The target was a cold-shock protein from Microvirga, with the sequence: MTQKFQVGQTVLPAHSRGANPGTYVIVQVLPETSHERQYRIKSLSSASEGVVGETQIKARETEPSLR

The starting binder was an antibody Fv: VH: QVQLVQSGAEVKKPGSSVKVSCKASGGTFRYSAIHWVRQAPGQGLEWMGGIILILGTTDYNQRFKGRVTITADESTSTAYMELSSLRSEDTAVYYCARTDLLTTTSSDLEYWGQGTLVTVSS VL: DIVMTQTPLSLSVTPGQPASISCRSSQSLVDDFGNNVLHWYLQKPGQSPQLLIYFASKRASGVPDRFSGSGSGTDFTLKISRVEAEDVGVYYCMQNLELPVTFGQGTKLEIK

Predicted starting complex, target first:
Amino acid sequence: MTQKFQVGQTVLPAHSRGANPGTYVIVQVLPETSHERQYRIKSLSSASEGVVGETQIKARETEPSLR
Amino acid sequence: QVQLVQSGAEVKKPGSSVKVSCKASGGTFRYSAIHWVRQAPGQGLEWMGGIILILGTTDYNQRFKGRVTITADESTSTAYMELSSLRSEDTAVYYCARTDLLTTTSSDLEYWGQGTLVTVSS
Amino acid sequence: DIVMTQTPLSLSVTPGQPASISCRSSQSLVDDFGNNVLHWYLQKPGQSPQLLIYFASKRASGVPDRFSGSGSGTDFTLKISRVEAEDVGVYYCMQNLELPVTFGQGTKLEIK
């Protein structure tokens, strides 16, 4: 796989300093720049969205499924 | 071609509860946010709360503290809003609205249900 | 809560003439990515609201180009370059930068 994250995957800021880091969803995988692959992300708590580099985000740990 | 179809009009007595349904078709229900917005006769729009399906989290307008409960059923692609302890001032049209979280054209509350009139009277 | 204030609250326009509606927020609506998280909706008589403009200036799908939005921070404007009969209704601005989501009071557009 040439990309770390996929469309529909939930992510968090990699280096959050806040008490409540926002949760985002990957909306689009963008072409790689000279530095790293980029993604368009959308906030799950507002209409905020933007472009981030792969190193600026990390996978959100999936909570155990309750059956 | 997302559609939101709401349950029918209701007449309720003060002190009772109402539960309005909002069935989504088209798109991917799991990747949506469903909001509830009401409009009293001749008045503006008031956000009541919403649910983020992929997280299962809800947020409420504090003006309704404790009276609003929002839920969803992914198996039927249906969201629900329950308003308890009804008062005459709760007479309004109640709308559900949807944000598609995966669209690259990113918009907000783009799809609206037809509205559900709830009349609260003695 | 972010307070959204619209002016005017009522507007009567001759067909073919321009219209302009102002929306002011009590705090900046700029997010961490530089977007103005401000949207405009039209509610035609007897209908549900419909999205016109998102992120202050982007037209929603199917919206005619006579509708345009502008502004940033706390001051926003919706313009209709040539009002048509089908534009009658109530226009609302809305912010979704912070919860609770809040709307302006509405601006009723009428044809005279």
């Amino acid at each position: 796989m040439t990309q770390k994250f996929q469309v529909g995957q939930t992510v968090l800021p990699a280096h959050s300093r806040g008490a409540n880091p926002g949760t985002y969803v990957i909306v689009q995988v963008l072409p790689e720049t000279s530095h790293e692959r980029q993604y368009r992300i959308k906030s799950l708590s507002s209409a905020s969205e933007g472009v981030v580099g792969e190193t600026q985000i990390k996978a959100r740990e999936t909570e155990p499924s309750l059956r | 071609q997302v559609q939101l179809v709401q349950s029918g009009a209701e007449v309720k007595k003060p002190g009772s509860s109402v539960k309005v349904s909002c069935k989504a078709s088209g798109g991917t229900f799991r990747y949506s946010a469903i909001h509830w917005v009401r409009q009293a006769p001749g008045q503006g729009l008031e956000w009541m709360g919403g649910i983020i399906l992929i997280l299962g989290t809800t947020d409420y307008n504090q003006r309704f503290k404790g009276r609003v409960t929002i839920t969803a059923d992914e198996s039927t692609s249906t969201a629900y809003m329950e308003l308890s302890s009804l008062r005459s001032e709760d007479t309004a049209v109640y709308y559900c609205a949807r944000t598609d979280l995966l669209t690259t054209t990113s918009s907000d509350l783009e799809y609206w249900g037809q509205g559900t009139l709830v009349t609260v009277s003695s | 809560d972010i307070v959204m204030t619209q002016t005017p609250l009522s507007l009567s326009v001759t067909p073919g003439q321009p219209a302009s509606i102002s929306c002011r927020s009590s705090q900046s609506l700029v997010d961490d990515f530089g977007n103005n998280v401000l949207h405009w909706y039209l509610q035609k008589p007897g209908q549900s609201p419909q999205l016109l403009i998102y992120f202050a200036s982007k037209r929603a799908s199917g919206v005619p180009d006579r509708f345009s939005g502008s502004g940033s921070g706390t001051d926003f404007t919706l313009k209709i370059s040539r009002v048509e009969a089908e534009d009658v209704g109530v226009y609302y601005c809305m912010q979704n930068l912070e919860l609770p989501v809040t709307f302006g009071q509405g601006t009723k557009l009428e044809i005279k």

Numbering is sequential along each chain. Binder residues carry the prefix VH or VL, and unprefixed residues belong to the target. The site lay mainly on β-strands and the L44–S46 loop. VH covered G8, T10, T23, K42, L44 and R60, while VL met I41 and much of S46–V52. All structures and effects on binding described here came from computation, not experiment.

## Variant 1

VH T103S replaced a threonine that grazed V27 and K42, and VH S107E a serine whose backbone hydrogen-bonded to K42. The variant was predicted to bind more tightly than the starting design and became the parent. Both new residues made only light contact, although the glutamate may have complemented the positive charge of K42.

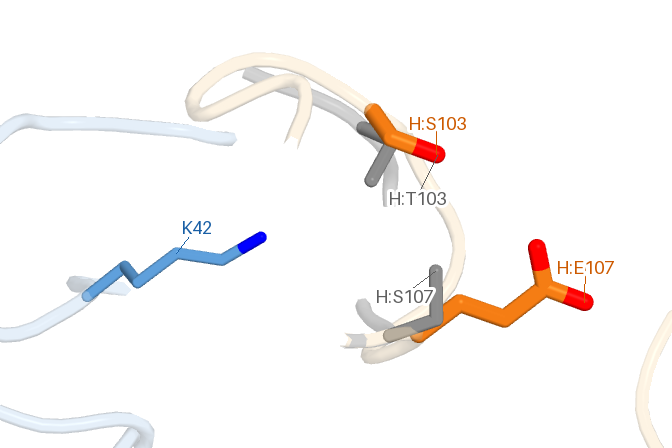
VH T103S and VH S107E near K42, with old side chains gray, new ones orange and target residues blue. In every panel, a dashed line is a polar contact in that particular model; the text follows the consensus of the predictions, so the two can differ.

## Variant 2

VH I54T altered a residue packed against T10 and L44, and VH T105E one skirting R40 and K42. With both in place, the modelled binder greatly underperformed the parent. VH E105 gained a backbone hydrogen bond to K42, but VH T54 only brushed L44. Lost hydrophobic packing probably outweighed the gain.

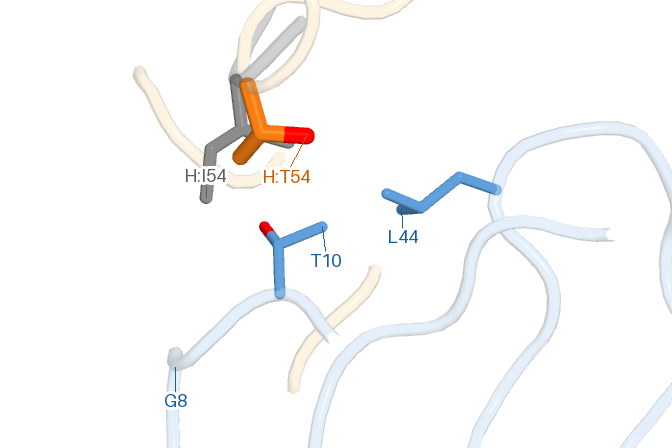
VH I54T beside G8, T10 and L44.

## Variant 3

VL D31S replaced an aspartate hydrogen-bonded to S48. The mutant was expected to bind less avidly than the parent. Serine scarcely reached S48 and several other contacts rearranged, suggesting that aspartate's length or charge helped seat the loop.

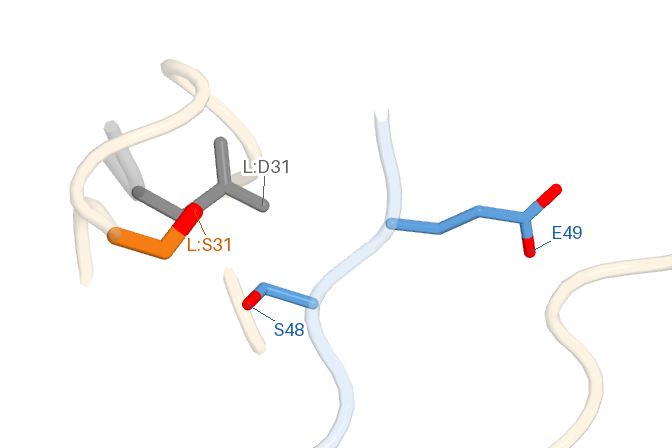
VL D31S beside S48 and E49.

## Variant 4

VH I52V shortened a residue resting on L44, and VL D32E lengthened one without steady target contact. Predicted binding improved, and this variant became the parent. Valine still met L44, while VL E32 hydrogen-bonded to Y24 and S48 as VL D31 lost its S48 bond. Glutamate's extra reach plausibly helped, though neither substitution was tested alone.

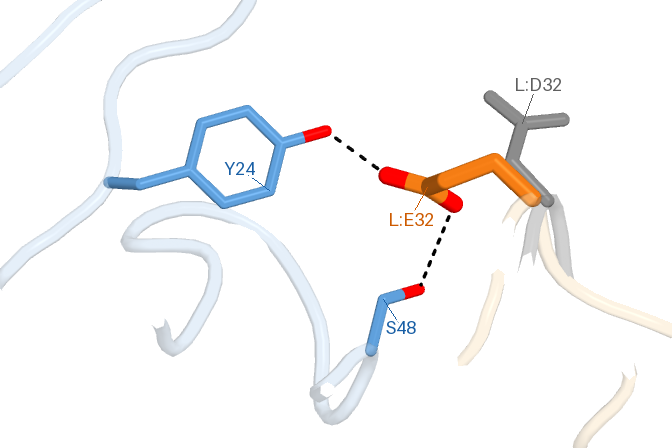
VL D32E beside Y24 and S48.

## Variant 5

VH L55I changed a leucine lying against T23 and L44, and VL D31N an aspartate touching S48. The variant was predicted to bind far more loosely than the parent. In a shifted pose, VH I55 traded T23 for R60, and VL N31 took over the S48 bond from VL E32. Altered branching or lost charge could have been responsible.

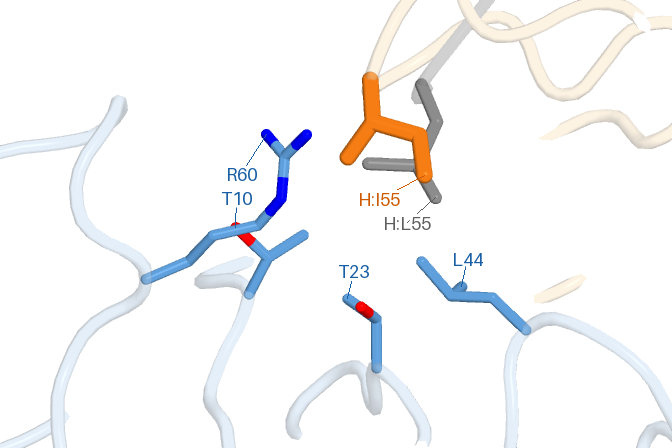
VH L55I among T10, T23, L44 and R60.

## Variant 6

VH L101F enlarged a side chain resting on K42 and L44. With it in place, the modelled binder outperformed the parent and replaced it. Phenylalanine kept both contacts, and the pose shifted: the backbones of VH F101 and VH S103 hydrogen-bonded to K42, while VH Y31 engaged V25 and the G8 backbone. The broader ring apparently seated VH more favorably.

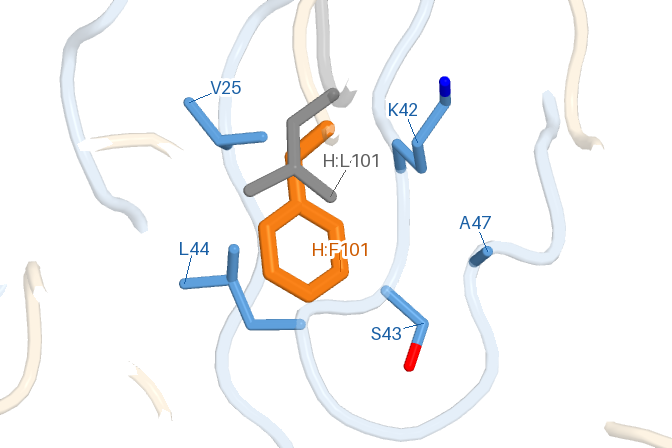
VH L101F beside V25, K42 and L44.

## Variant 7

VH L53P changed a residue without steady contact, and VL E32Y replaced the glutamate bonded to Y24. The mutant was expected to bind less avidly than the parent. Proline also stayed clear of the target, and tyrosine lay against R17. Losing the Y24 bond or constraining the VH loop may have contributed.

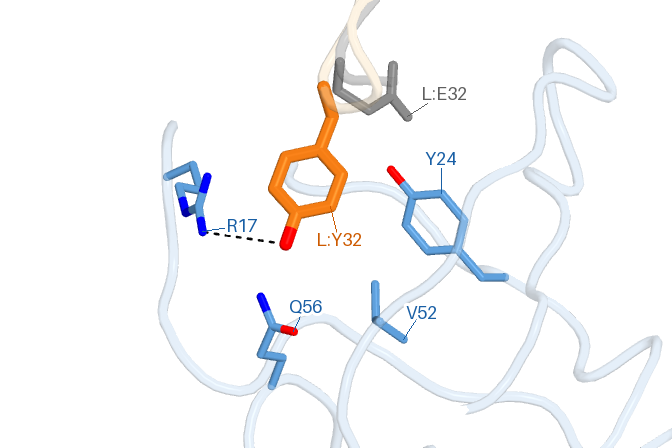
VL E32Y near R17, Y24, V52 and Q56.

## Variant 8

VH S106T altered a serine against E49, and VL E32G removed the side chain engaging Y24. Relative to the parent, predicted binding deteriorated sharply. Threonine only grazed K42, and glycine made no lasting contact. Both lost interactions, and perhaps glycine's flexibility, could account for this.

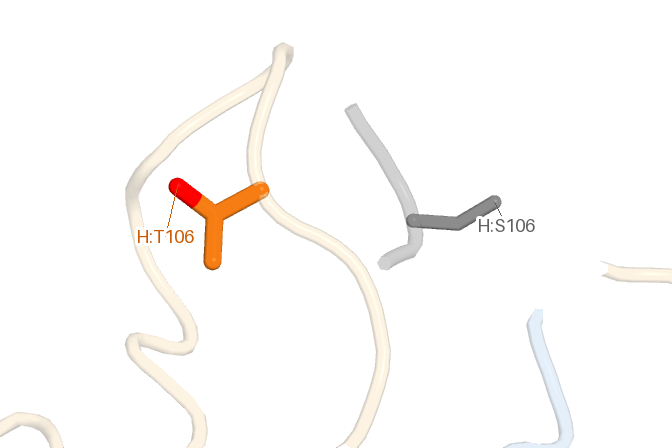
VH S106T, with the parent superimposed on the new pose.

## Variant 9

VH F101Y added a hydroxyl to the ring on K42 and L44, and VL D31Y replaced an aspartate bonded to S48. The variant was predicted to bind much more loosely than the parent. The tyrosines hydrogen-bonded to the L44 backbone and Y24, respectively, but VH Y31 lost its G8 bond and V25 contact. The added bulk may have disturbed the wider fit.

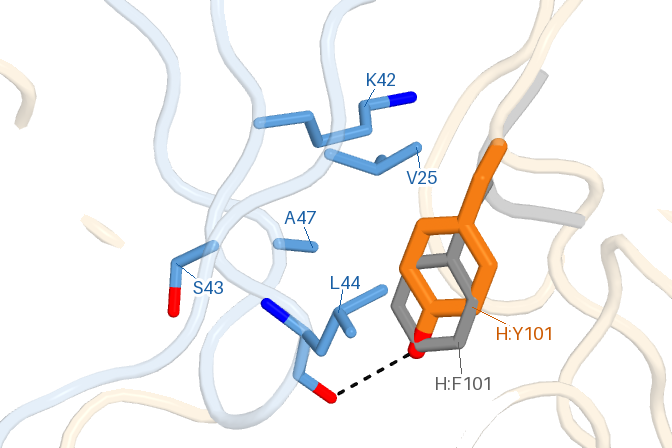
VH F101Y beside V25, K42 and L44.

## Variant 10

VL F33H replaced a ring nestled among Y24, I41, S48, E49 and G50. With histidine there, the modelled binder fell far below the parent. Only the E49 and G50 contacts remained at this position, and the pose shifted. The smaller, more polar ring probably suited the hydrophobic surface of Y24 and I41 poorly.

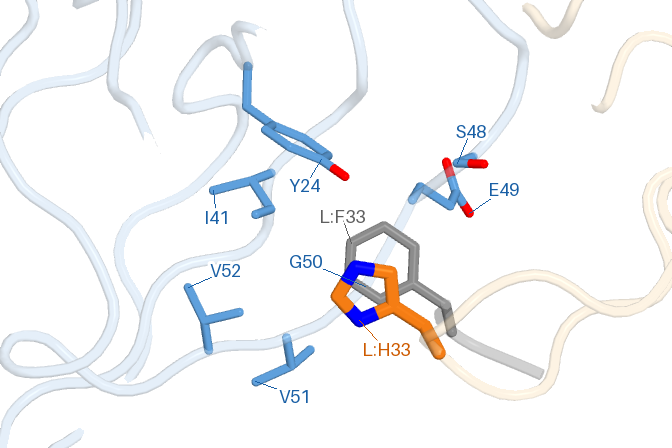
VL F33H among Y24, I41 and S48–V52.

## Variant 11

VH E107S restored the original serine where glutamate brushed A47. The mutant was expected to bind less avidly than the parent. Serine made no steady contact, the pose moved, and VH Y31 and VH F101 lost their hydrogen bonds. Direct contacts explained little, so glutamate may have acted through charge or loop conformation.

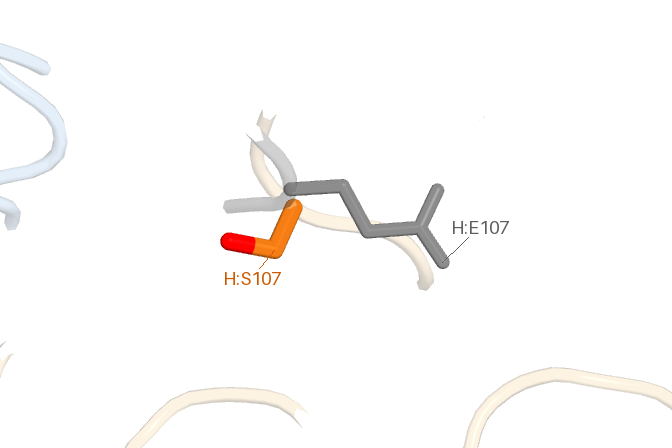
VH E107S, with no target residue close enough to draw.

## Variant 12

VH I54M changed the residue against T10 and L44, and VH F101Y the ring against K42 and L44. Predicted binding deteriorated relative to the parent. In a shifted pose, both new side chains reached V25, but methionine left T10 and L44. As in variant 9, VH Y31 lost its G8 bond and V25 contact, hinting that VH Y101 displaced it.

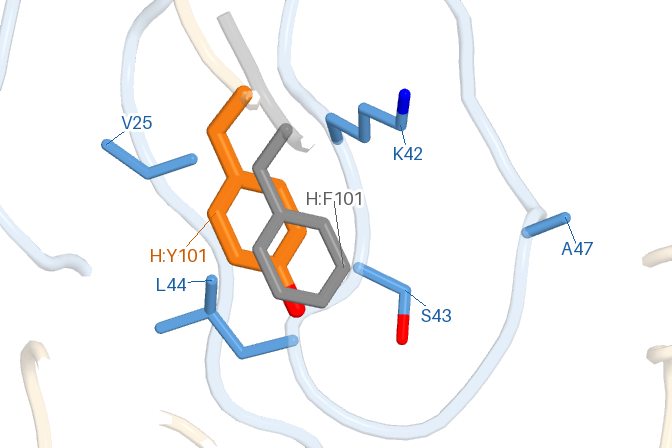
VH F101Y near V25, K42–L44 and A47.

## Variant 13

VH L55Y replaced the leucine contacting T23, L44 and R60. The variant was predicted to bind far more loosely than the parent. Tyrosine exchanged all three contacts for packing and a hydrogen bond at T10, suggesting that its ring did not fit the space leucine had filled.

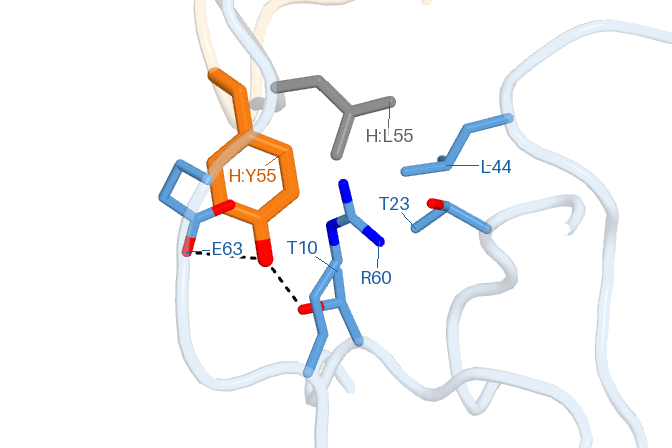
VH L55Y among T10, T23, L44 and R60.

## Variant 14

VL F55T removed a ring lying on A47 and S48, and VL N96E replaced an amide bonded to the S45 backbone. With both in place, the modelled binder greatly underperformed the parent. It could not be placed reliably on the target, so contacts offered no explanation. Glutamate's side chain, however, cannot normally donate a hydrogen bond as asparagine's can.

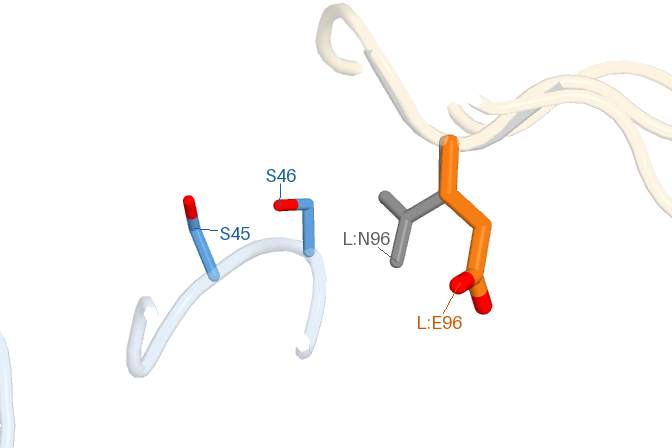
VL N96E near S45 and S46, with the variant superimposed on the parent's pose.

## Variant 15

VH L102I altered a leucine skimming V7, G8 and V25–V27, and VL F55L replaced the ring on A47 and S48. The mutant was expected to bind much less avidly than the parent. The pose shifted, with isoleucine against V27 and VL L55 retaining only S48. Together with variant 14, this suggested a role for the aromatic ring, although neither variant isolated it.

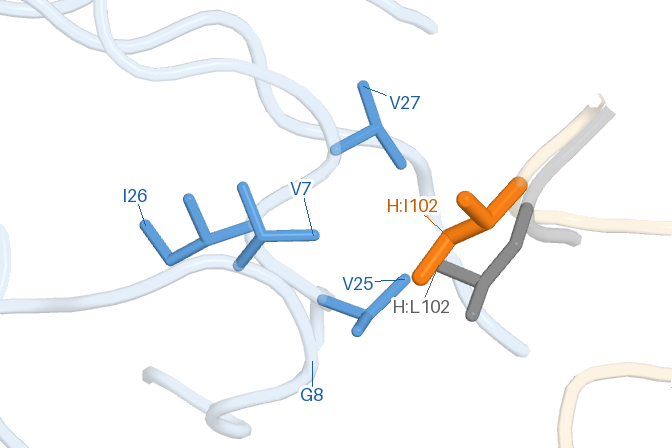
VH L102I beside V7, G8 and V25–V27.

## Variant 16

VH E107M replaced the glutamate near A47, and VL F33N the ring spanning Y24, I41 and S48–G50. Predicted binding deteriorated greatly relative to the parent. Methionine still grazed A47, while asparagine hydrogen-bonded to S48 but, like histidine, lost Y24 and I41. Reduced hydrophobic burial was a likely cause, possibly compounded by the missing charge.

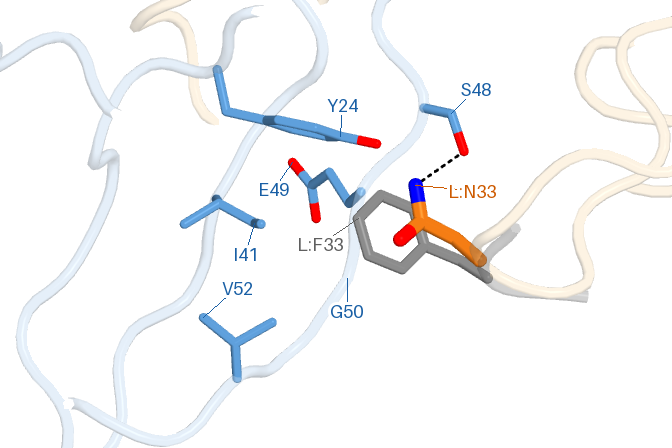
VL F33N among Y24, I41, S48–G50 and V52.

## Variant 17

VH F101L and VH S103T reverted two residues whose backbones bonded to K42, the first also packing against K42 and L44. The variant was predicted to bind more loosely than the parent. Leucine kept only L44, threonine brushed V27, and VH T105 also lost its K42 bond. The parent's pair probably held the loop backbone closer to this lysine.

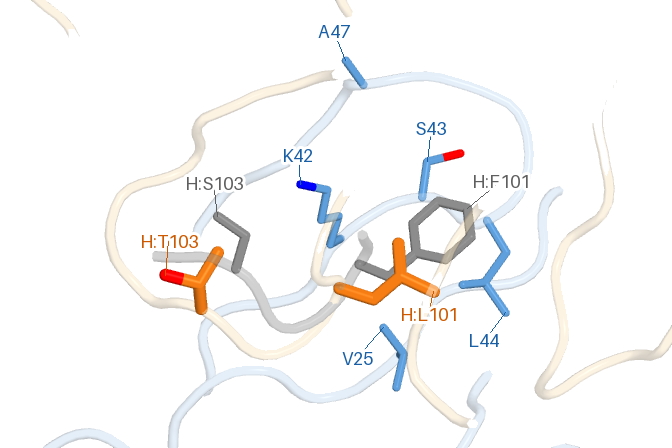
VH F101L and VH S103T near V25, K42 and L44.

## Final design and target preferences

Variant 6 was the best design and was predicted to bind far more tightly than the starting Fv. It carried VH I52V, VH L101F, VH T103S, VH S107E and VL D32E: VH: QVQLVQSGAEVKKPGSSVKVSCKASGGTFRYSAIHWVRQAPGQGLEWMGGIVLILGTTDYNQRFKGRVTITADESTSTAYMELSSLRSEDTAVYYCARTDFLSTTSEDLEYWGQGTLVTVSS VL: DIVMTQTPLSLSVTPGQPASISCRSSQSLVDEFGNNVLHWYLQKPGQSPQLLIYFASKRASGVPDRFSGSGSGTDFTLKISRVEAEDVGVYYCMQNLELPVTFGQGTKLEIK

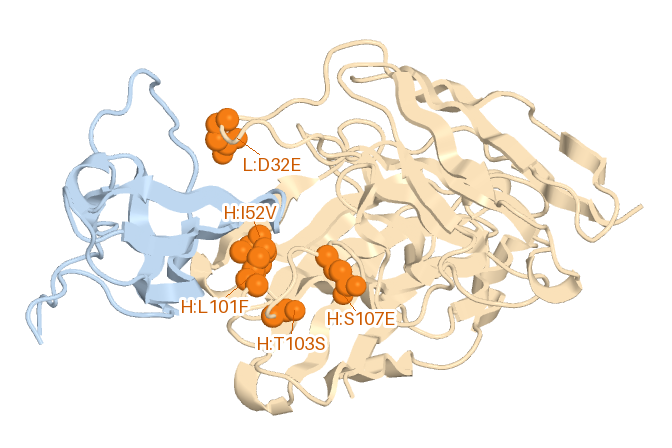
The final complex, with the target pale blue, the binder pale orange and substituted side chains as orange spheres.

The predictions favored hydrophobic side chains at two patches: VH I54, VH L55 and aromatic VH F101 around L44, and VL F33 against Y24 and I41. Single substitutions supported VH L55, VH F101 and VL F33 directly. Evidence for VH I54, and for the VL F55 ring over A47, came only from paired changes.

The favored polar arrangement presented the backbones of VH F101, VH S103 and VH T105 to K42, with an acidic residue at VH 107. It also placed VL D31 and VL N35 at S48, the longer VL E32 at Y24, VL N96 at the S45 backbone and VH Y31 at the G8 backbone.

The predictions disfavored smaller polar residues at VL 33, tyrosine at VH 55, and serine at VL 31 or VH 107. Both variants with tyrosine at VH 101 also fell behind. New hydrogen bonds repeatedly failed to compensate where well-fitted hydrophobic contacts were lost.